Engineer: What is the target here, and which part of it does the antibody bind?

Analyst: The target is VapC22 from Rhodobacterales, a ribonuclease; the sequence used may be only one domain of it. VapC proteins are best known as the toxin halves of bacterial toxin–antitoxin pairs.

Target sequence: MSRYLLDTHAWAFLHLDRSRMPVATLQTLEQADEIFISPISAFEIAQKVRIGKWPEAAPLLTRFAELVGRDGTREATLTAEISLHAGVMDWPHRDPFDRILAATAEVLDLTLVTMDRAFATRSGLRTFW

Engineer: And this is the antibody we start from, a heavy and a light variable domain, each numbered sequentially along its own chain.

Starting design, heavy then light: VH: QVQLQQSGPELVRPGVSVKISCKGSGYKFTDYAMHWVKQSHAESLEWIGVIIPQNGKTNYNQKFKDKATMTVDISSSTAYLELARLTSEDSAIYYCARFQSKDGDESYWGQGTLVTVSS VL: DIVMTQTPKFLLVSAGDKVTITCKASQSILDDLTWYQQKPGQSPKLLIYYDDKRATGVPDRFTGSGYGTDFTFTISTVQAEDLAVYFCQQEFSRTDTFGGGTKVEIK

Computed backbone of the complex, before any changes:
Amino acid sequence: MSRYLLDTHAWAFLHLDRSRMPVATLQTLEQADEIFISPISAFEIAQKVRIGKWPEAAPLLTRFAELVGRDGTREATLTAEISLHAGVMDWPHRDPFDRILAATAEVLDLTLVTMDRAFATRSGLRTFW
Amino acid sequence: QVQLQQSGPELVRPGVSVKISCKGSGYKFTDYAMHWVKQSHAESLEWIGVIIPQNGKTNYNQKFKDKATMTVDISSSTAYLELARLTSEDSAIYYCARFQSKDGDESYWGQGTLVTVSS
Amino acid sequence: DIVMTQTPKFLLVSAGDKVTITCKASQSILDDLTWYQQKPGQSPKLLIYYDDKRATGVPDRFTGSGYGTDFTFTISTVQAEDLAVYFCQQEFSRTDTFGGGTKVEIK
């Protein structure tokens, strides 16, 4: 059973510019049993658009609900248990968005789809790109 | 105090291989990726690749895929770069480095290892 | 691979001058652009990361700006100790690439 969590950039590229994703990654996602997006990715996109760090992602703000439902992508639940896990993980990587994504993948037993090499330093986290 | 200490200079003949070491100290070696960079002259930096010490996984710049082999020895906190079938084009300074993270400004580079391939 | 085109290759300036260096990426890297300084005989030193974030201990005369494909590095008032080669780097793609470097000399 193939169950994936998209990191923020992977989800954004899937909807804004698929040429930024490897063909093998796209093919794997087309065959996946479940694909998830975290609410924390919505927050990250909104924040980065607001502060001018990701202006081309602005269309995703107004279309989030539409795009989540369109390809069978499900919203992962962000629970207090996931948030607490993210806060206490023995992992020196400090970015709170990445810590919450890693914690979500670990608690829900998902493979994280990410191009960010930082996740590879988290022991036991499965990553794919 | 984080330190990356590289092995000393290498003077070698064409066609042989060399193995450069990079010992990390002052931090948990398995928590951070290790990068290798080639500097052929003062205005030329080329990324060779990255190795994840925890599991030995690598990602190479395709230019170096058939030239370079990155490995680690976790027990000695040491990364290695092996360069095969050396030619004069391989003469350079080779750095190991730990790059800054997304929310941190800590960047650490070894002192560099000069490899000279003489005819 | 994302090609980083860095200009100019060389600058000869006087102390107190403004230095401007540009890097252009062959495709968008968002804000994932790093600037290094390498003084003669030394390893590269981080100055700026994620486009405009100054590393700890780096003087405020060093600034970065830009987004997407066009990035600028500025030394507002160059000093004698700023003699170095400056490089941009992207880590956005799976293959990191560097700009070709800019040698700054102080006359």
């Amino acid at each position: 059973m193939s169950r994936y969590l998209l990191d923020t950039h992977a989800w954004a590229f899937l909807h804004l510019d698929r040429s930024r994703m490897p063909v093998a990654t796209l093919q794997t996602l087309e065959q996946a049993d479940e694909i998830f997006i975290s609410p924390i990715s919505a927050f990250e996109i909104a924040q980065k658009v607001r502060i001018g760090k990701w202006p081309e992602a602005a269309p995703l703000l107004t279309r989030f609900a539409e795009l989540v439902g369109r390809d069978g992508t499900r919203e992962a639940t962000l629970t207090a248990e996931i948030s607490l896990h993210a806060g206490v993980m023995d992992w020196p990587h400090r970015d709170p968005f990445d810590r919450i994504l890693a914690a979500t993948a670990e608690v829900l037993d998902l493979t994280l789809v990410t191009m960010d090499r930082a996740f590879a330093t988290r022991s036991g986290l499965r990553t794919f790109w | 105090q984080v330190q990356l200490q590289q092995s000393g200079p290498e003077l070698v003949r064409p066609g042989v291989s060399v193995k450069i070491s990079c010992k990390g100290s002052g931090y948990k070696f398995t928590d951070y990726a290790m990068h290798w960079v080639k500097q052929s002259h003062a205005e030329s930096l080329e990324w060779i690749g990255v190795i994840i010490p925890q599991n030995g996984k690598t990602n190479y710049n395709q230019k170096f895929k058939d030239k370079a082999t990155m490995t680690v020895d976790i027990s000695s906190s040491t990364a290695y770069l092996e360069l095969a079938r050396l030619t004069s084009e391989d003469s350079a300074i080779y750095y190991c480095a730990r790059f800054q993270s997304k929310d941190g400004d800590e960047s650490y580079w070894g002192q560099g290892t000069l490899v000279t391939v003489s005819s | 691979d994302i090609v980083m085109t860095q200009t100019p290759k060389f600058l000869l300036v006087s102390a107190g001058d403004k230095v401007t260096i540009t890097c252009k990426a062959s495709q968008s890297i968002l804000d994932d652009l790093t600037w290094y300084q390498q003084k003669p005989g030394q390893s590269p030193k981080l100055l700026i990361y994620y486009d405009d974030k100054r590393a700890t201990g780096v003087p405020d005369r060093f600034t970065g700006s830009g987004y997407g494909t066009d990035f600028t590095f500025t030394i507002s008032t160059v000093q004698a100790e700023d003699l170095a080669v400056y490089f941009c780097q992207q880590e956005f793609s799976r293959t990191d690439t560097f700009g070709g470097g800019t040698k700054v000399e102080i006359k």

Analyst: The site mixes helices and loops, and it is strongly charged. The target offers basic R20, K48, K53, R94 and R117, acidic E56, D95, D98 and D116, and greasier patches at F13, W54, P92 and W129. The light chain sets acids against the basic residues: D31, D51 and D52 pair with K53, while E91 and D96 pair with R117. The heavy chain places D31 and Y32 on P92, V50 on R117 and I52 on A120. Bear in mind that the structures and the binding outcomes are both computed, not measured, and may be mistaken.

Engineer: Start with light R94 in CDR-L3, which rests on the target's W129. Is binding to the target worse or better with light R94I?

Analyst: Worse, by prediction, so the starting design remains the best design so far. The model finds no reliable position for I94. Isoleucine has no polar group, which may suit this mostly polar corner near R117 poorly.

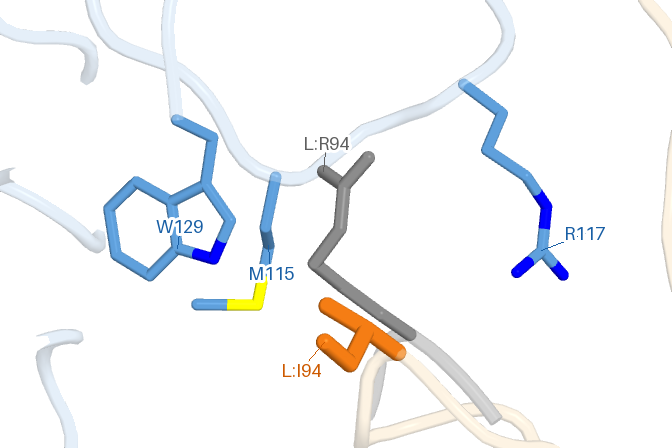
Light R94I, with the old side chain in gray, the new one in orange and the target's M115, R117 and W129 in blue. In every panel, a dashed line is a polar contact in that particular model; the text goes by what most predictions agree on, which may be fewer bonds.

Engineer: The next candidate pairs two mutations, heavy Y32N and light R94L. Heavy Y32, in CDR-H1, lies against the target's P92, and light R94 is on W129 as before. Help me understand their effect on how well the binder recognises the target.

Analyst: Recognition is predicted to suffer badly, and the starting design stays in place. Neither N32 nor L94 is placed with confidence. Asparagine gives up tyrosine's aromatic ring and leucine gives up arginine's polar group, but the pair was tried together, so the damage can't be divided between them.

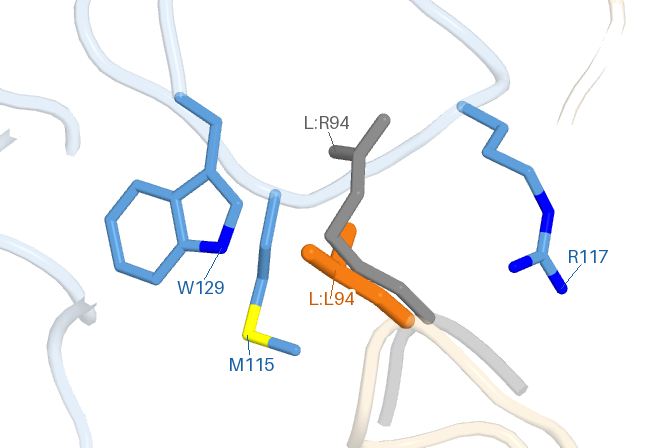
Light R94L beside the target's M115, R117 and W129.

Engineer: Heavy V50 sits in CDR-H2 and packs against the target's R117. How does heavy V50R change affinity for the target?

Analyst: It probably lowers it, and by a lot; the starting design is kept. The prediction can't settle where R50 goes. A likely reason is charge: the mutation points a second positive group at the already positive R117.

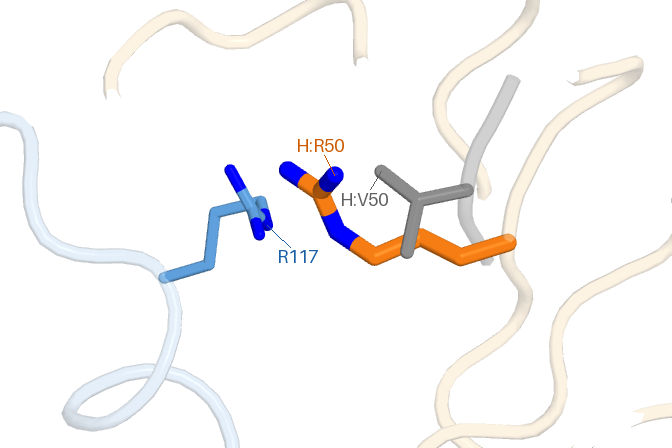
Heavy V50R beside the target's R117.

Engineer: Back to heavy Y32 and its contact with P92. How does heavy Y32M, on its own, alter the way the binder recognises the target?

Analyst: Recognition is predicted to worsen greatly, so Y32 stays. M32 has no dependable position. Methionine is greasy and fairly long but not aromatic, which suggests that the ring matters against P92.

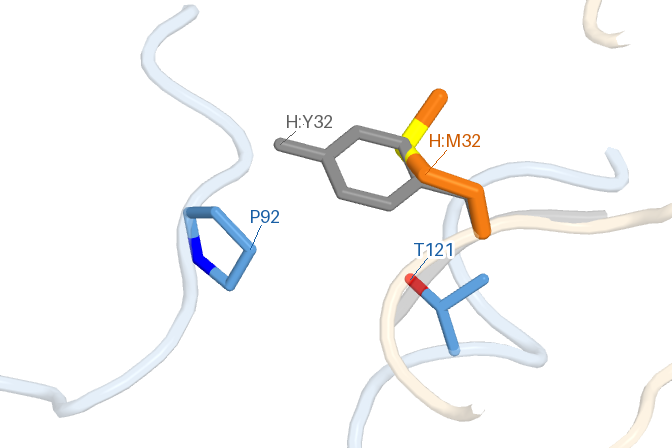
Heavy Y32M beside the target's P92 and T121.

Engineer: Now two CDR-L1 mutations together, light S28G and light D31V. The backbone of S28 hydrogen-bonds to the target's R20, and D31 forms a salt bridge with K53 and packs on it. Is the pair harmful or helpful to the complex with the target?

Analyst: Harmful, and severely so in the prediction; both original residues are retained. Neither G28 nor V31 gets a confident placement. Valine can't replace the negative charge facing K53, which is probably part of the problem, though the share due to S28G is unknown.

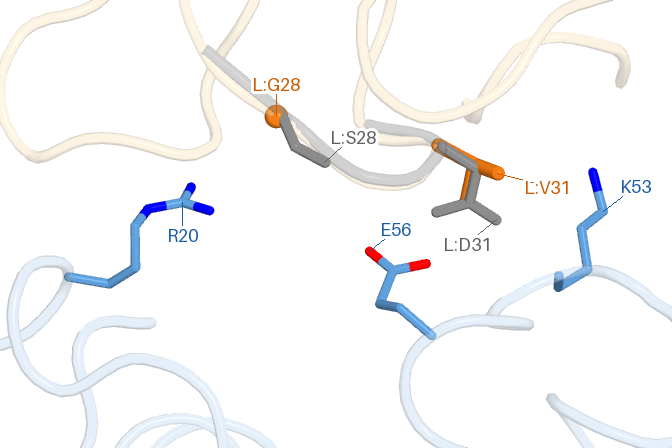
Light D31V and S28G, laid onto the earlier design's pose, near the target's R20, K53 and E56.

Engineer: Light D51, in CDR-L2, also makes a salt bridge with the target's K53. Is binding worse or better with light D51Y?

Analyst: Worse, according to the model, so D51 is kept. Y51 can't be positioned with any certainty. Tyrosine is neutral, so the likeliest loss is the charge pairing with K53, even with D31 and D52 still nearby.

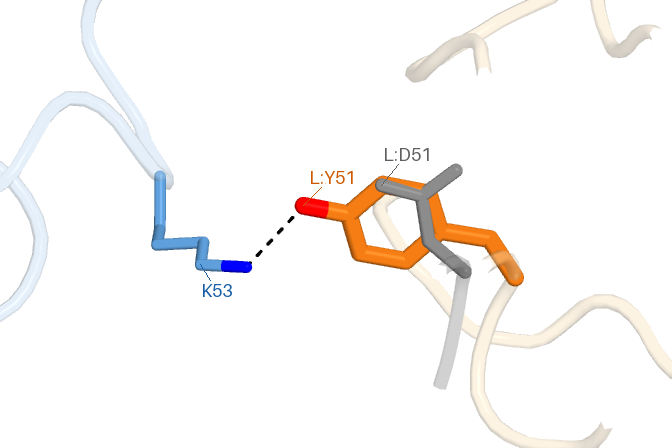
Light D51Y beside the target's K53.

Engineer: The next candidate combines heavy D31N with light L30R. Heavy D31, in CDR-H1, packs on the target's P92; light L30, in CDR-L1, packs on W54. What do they do to recognition?

Analyst: It is expected to suffer heavily, and the starting design is still the best design so far. The model is unsure of both new side chains. Light L30R brings a positive charge into a region that already faces the basic K53, a plausible source of trouble. Still, the two mutations were never separated, so heavy D31N may share the blame.

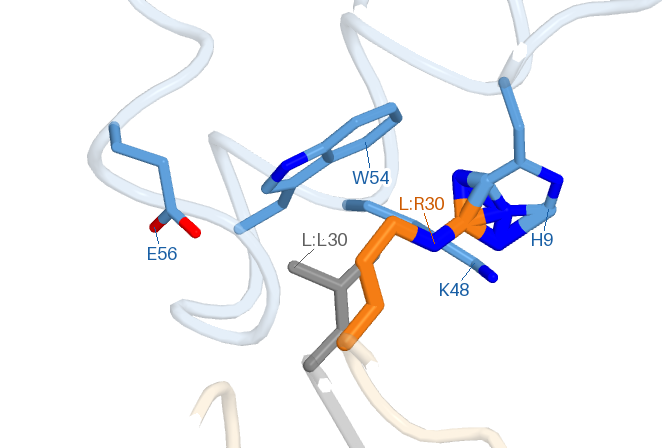
Light L30R near the target's H9, K48, W54 and E56.

Engineer: Heavy Q54, in CDR-H2, packs on the target's S123. How does heavy Q54H change affinity?

Analyst: It probably raises it, by a large margin, so H54 is carried forward in a new best design so far. The H54 side chain hydrogen-bonds to the backbone of the target's A120 and packs on T121 and S123. Elsewhere, heavy K102 gains a salt bridge with D116 and no longer sits close to the like-charged K48, while light F92 stops packing on R20. The extra polar contact and the better-matched charges probably outweigh that loss.

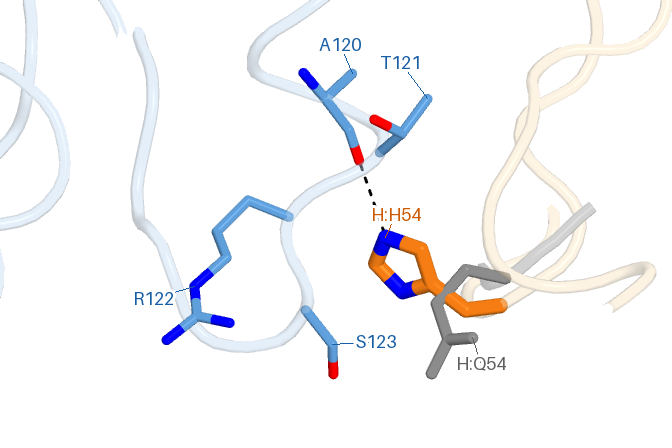
Heavy Q54H near the target's A120, T121, R122 and S123.

Engineer: With H54 in place, return to heavy Y32 on P92. How does heavy Y32F alter the way the binder recognises the target?

Analyst: Recognition is predicted to be about unchanged, so Y32 stays. F32 packs on P92 just as tyrosine did. Around R20, light F92 gains packing while light Q27 loses a hydrogen bond. Phenylalanine keeps the ring and drops only the hydroxyl, so the hydroxyl seems to matter little.

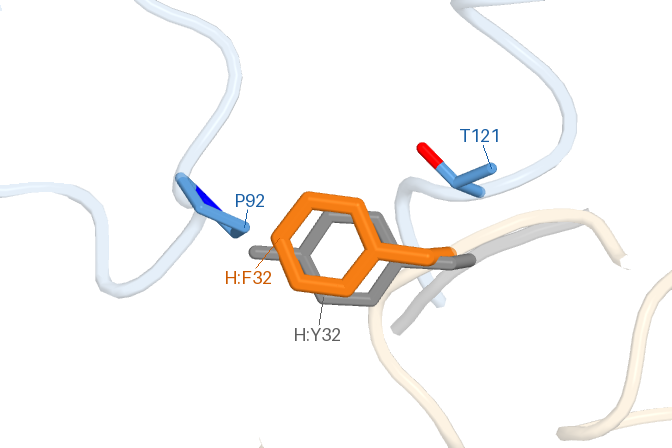
Heavy Y32F beside the target's P92 and T121.

Engineer: Heavy S101, in CDR-H3, only grazes the target's H93. Is heavy S101T harmful or helpful to the complex?

Analyst: Neither; the prediction is roughly neutral, and S101 is kept. T101 makes the same marginal contact with H93. Threonine is only slightly larger and still carries a hydroxyl, so little changes at the edge of the interface.

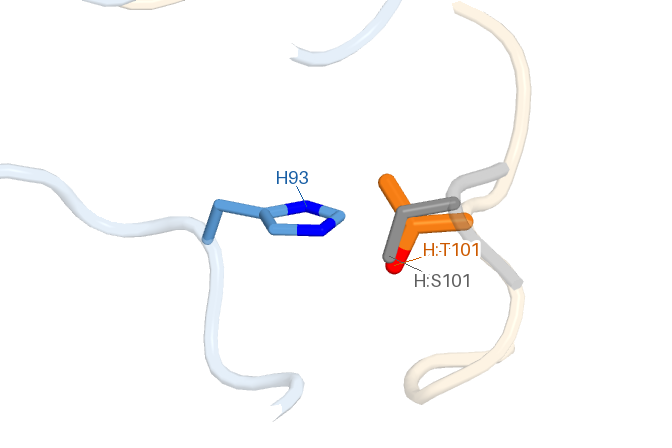
Heavy S101T beside the target's H93.

Engineer: Heavy Y32 again, still packed on P92. Is binding worse or better with heavy Y32E?

Analyst: Far worse, by prediction, so the tyrosine remains. E32 has no trustworthy position. Glutamate replaces an aromatic ring with a charged chain, which is unlikely to suit the nonpolar P92.

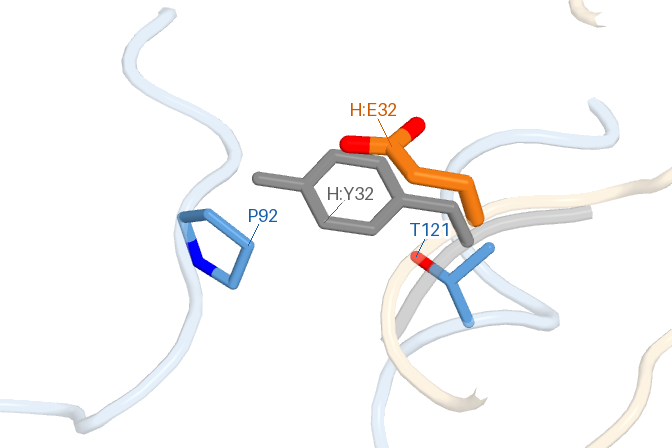
Heavy Y32E beside the target's P92 and T121.

Engineer: Light D31 still forms its salt bridge with the target's K53. What does light D31Y, alone this time, do to recognition?

Analyst: It is predicted to suffer severely, and D31 is retained. Y31 isn't placed reliably. As with valine, the negative charge is gone, and tyrosine's ring and hydroxyl don't appear to make up for it.

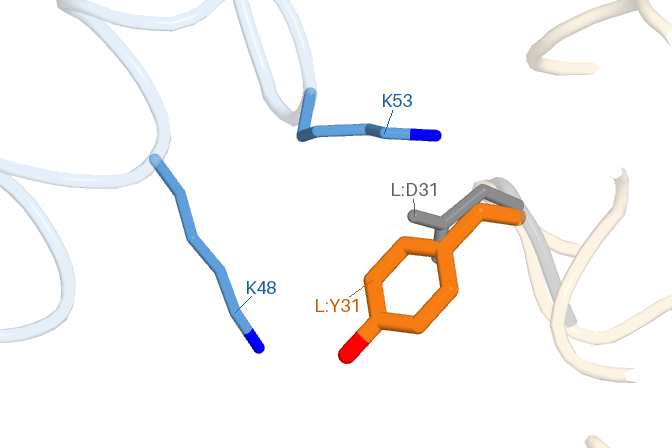
Light D31Y, laid onto the earlier design's pose, near the target's K48 and K53.

Engineer: Another pair: light L30I and light R94Q. In the best design so far, L30 packs on the target's H9 and W54, while R94 packs on W129 and its backbone hydrogen-bonds to R117. How do the two together change affinity?

Analyst: They probably raise it, again by a large margin, and both are carried forward. I30 keeps L30's contacts. Q94 still packs on W129, and its side chain now hydrogen-bonds to the backbone of M115. Elsewhere, heavy K102 packs on D98, light S28 hydrogen-bonds to E56, and light D31 gains a salt bridge with K48. Against that, light Y67 loses its hydrogen bonds to K53 and E56 and its packing on W54. Glutamine's polar contact is a reasonable explanation, but the gain can't be assigned to either mutation alone.

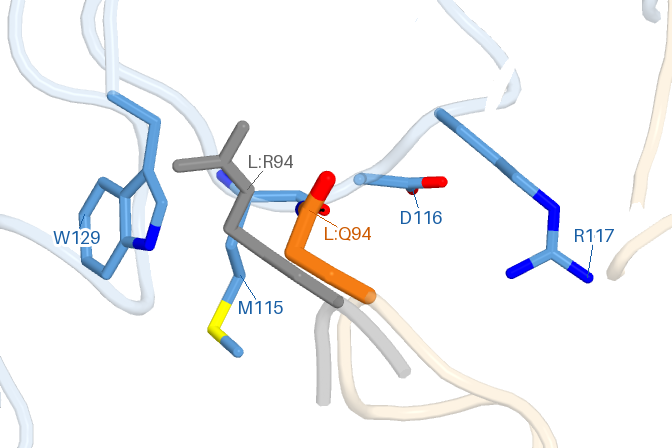
Light R94Q near the target's M115, D116, R117 and W129.

Engineer: Heavy A33, in CDR-H1, has only a marginal contact with the target's T121. How does heavy A33L alter recognition?

Analyst: Recognition is predicted to improve clearly, so L33 is carried forward. It packs on both R117 and T121, although heavy H54 loses its packing on S123. Leucine's larger nonpolar side chain probably fills space that alanine leaves open.

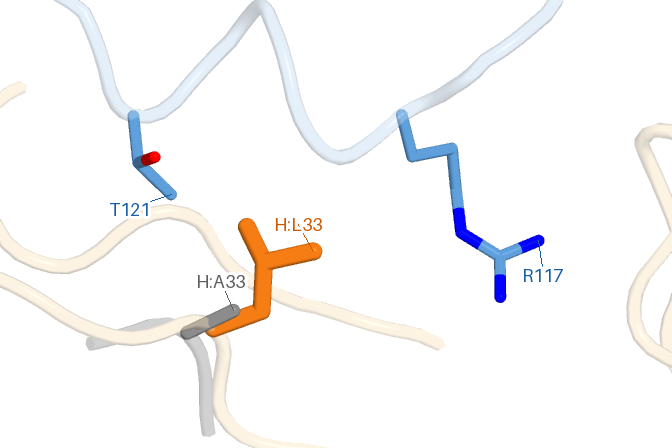
Heavy A33L beside the target's R117 and T121.

Engineer: So which design is the best overall?

Analyst: The one carrying heavy A33L, heavy Q54H, light L30I and light R94Q. It is predicted to bind far better than the starting design, with a confidently modelled interface.

Final design, heavy then light: VH: QVQLQQSGPELVRPGVSVKISCKGSGYKFTDYLMHWVKQSHAESLEWIGVIIPHNGKTNYNQKFKDKATMTVDISSSTAYLELARLTSEDSAIYYCARFQSKDGDESYWGQGTLVTVSS VL: DIVMTQTPKFLLVSAGDKVTITCKASQSIIDDLTWYQQKPGQSPKLLIYYDDKRATGVPDRFTGSGYGTDFTFTISTVQAEDLAVYFCQQEFSQTDTFGGGTKVEIK

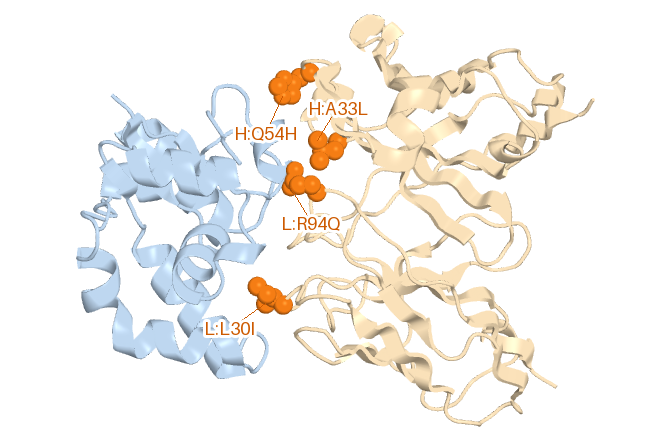
The whole final complex, with the target in pale blue, the binder in pale orange and the side chains that differ from the start as orange spheres.

Engineer: What does this target want from a binder?

Analyst: The predictions favor acids on the light chain facing the target's basic residues. D31 and D51 are the tested examples: neutral replacements at either did worse, though the valine at D31 came with a second mutation. D52, E91 and D96 make similar salt bridges but were never varied.

On the heavy chain, position 32 favors an aromatic ring against P92. Phenylalanine matches tyrosine, while methionine and glutamate do much worse, as does asparagine in a paired candidate. Position 33 favors a larger nonpolar side chain than alanine, and position 54 favors histidine over glutamine. Position 50 favors small, nonpolar valine, and an added positive charge facing R117 is best avoided.

At light 94, a polar glutamine looks promising and greasy isoleucine does not; leucine also fared badly, but only alongside heavy Y32N. Light 30 seems to accept leucine or isoleucine near W54, while arginine there is suspect. Those last two readings stay tentative, because glutamine, isoleucine and arginine at these positions were each tested with a partner.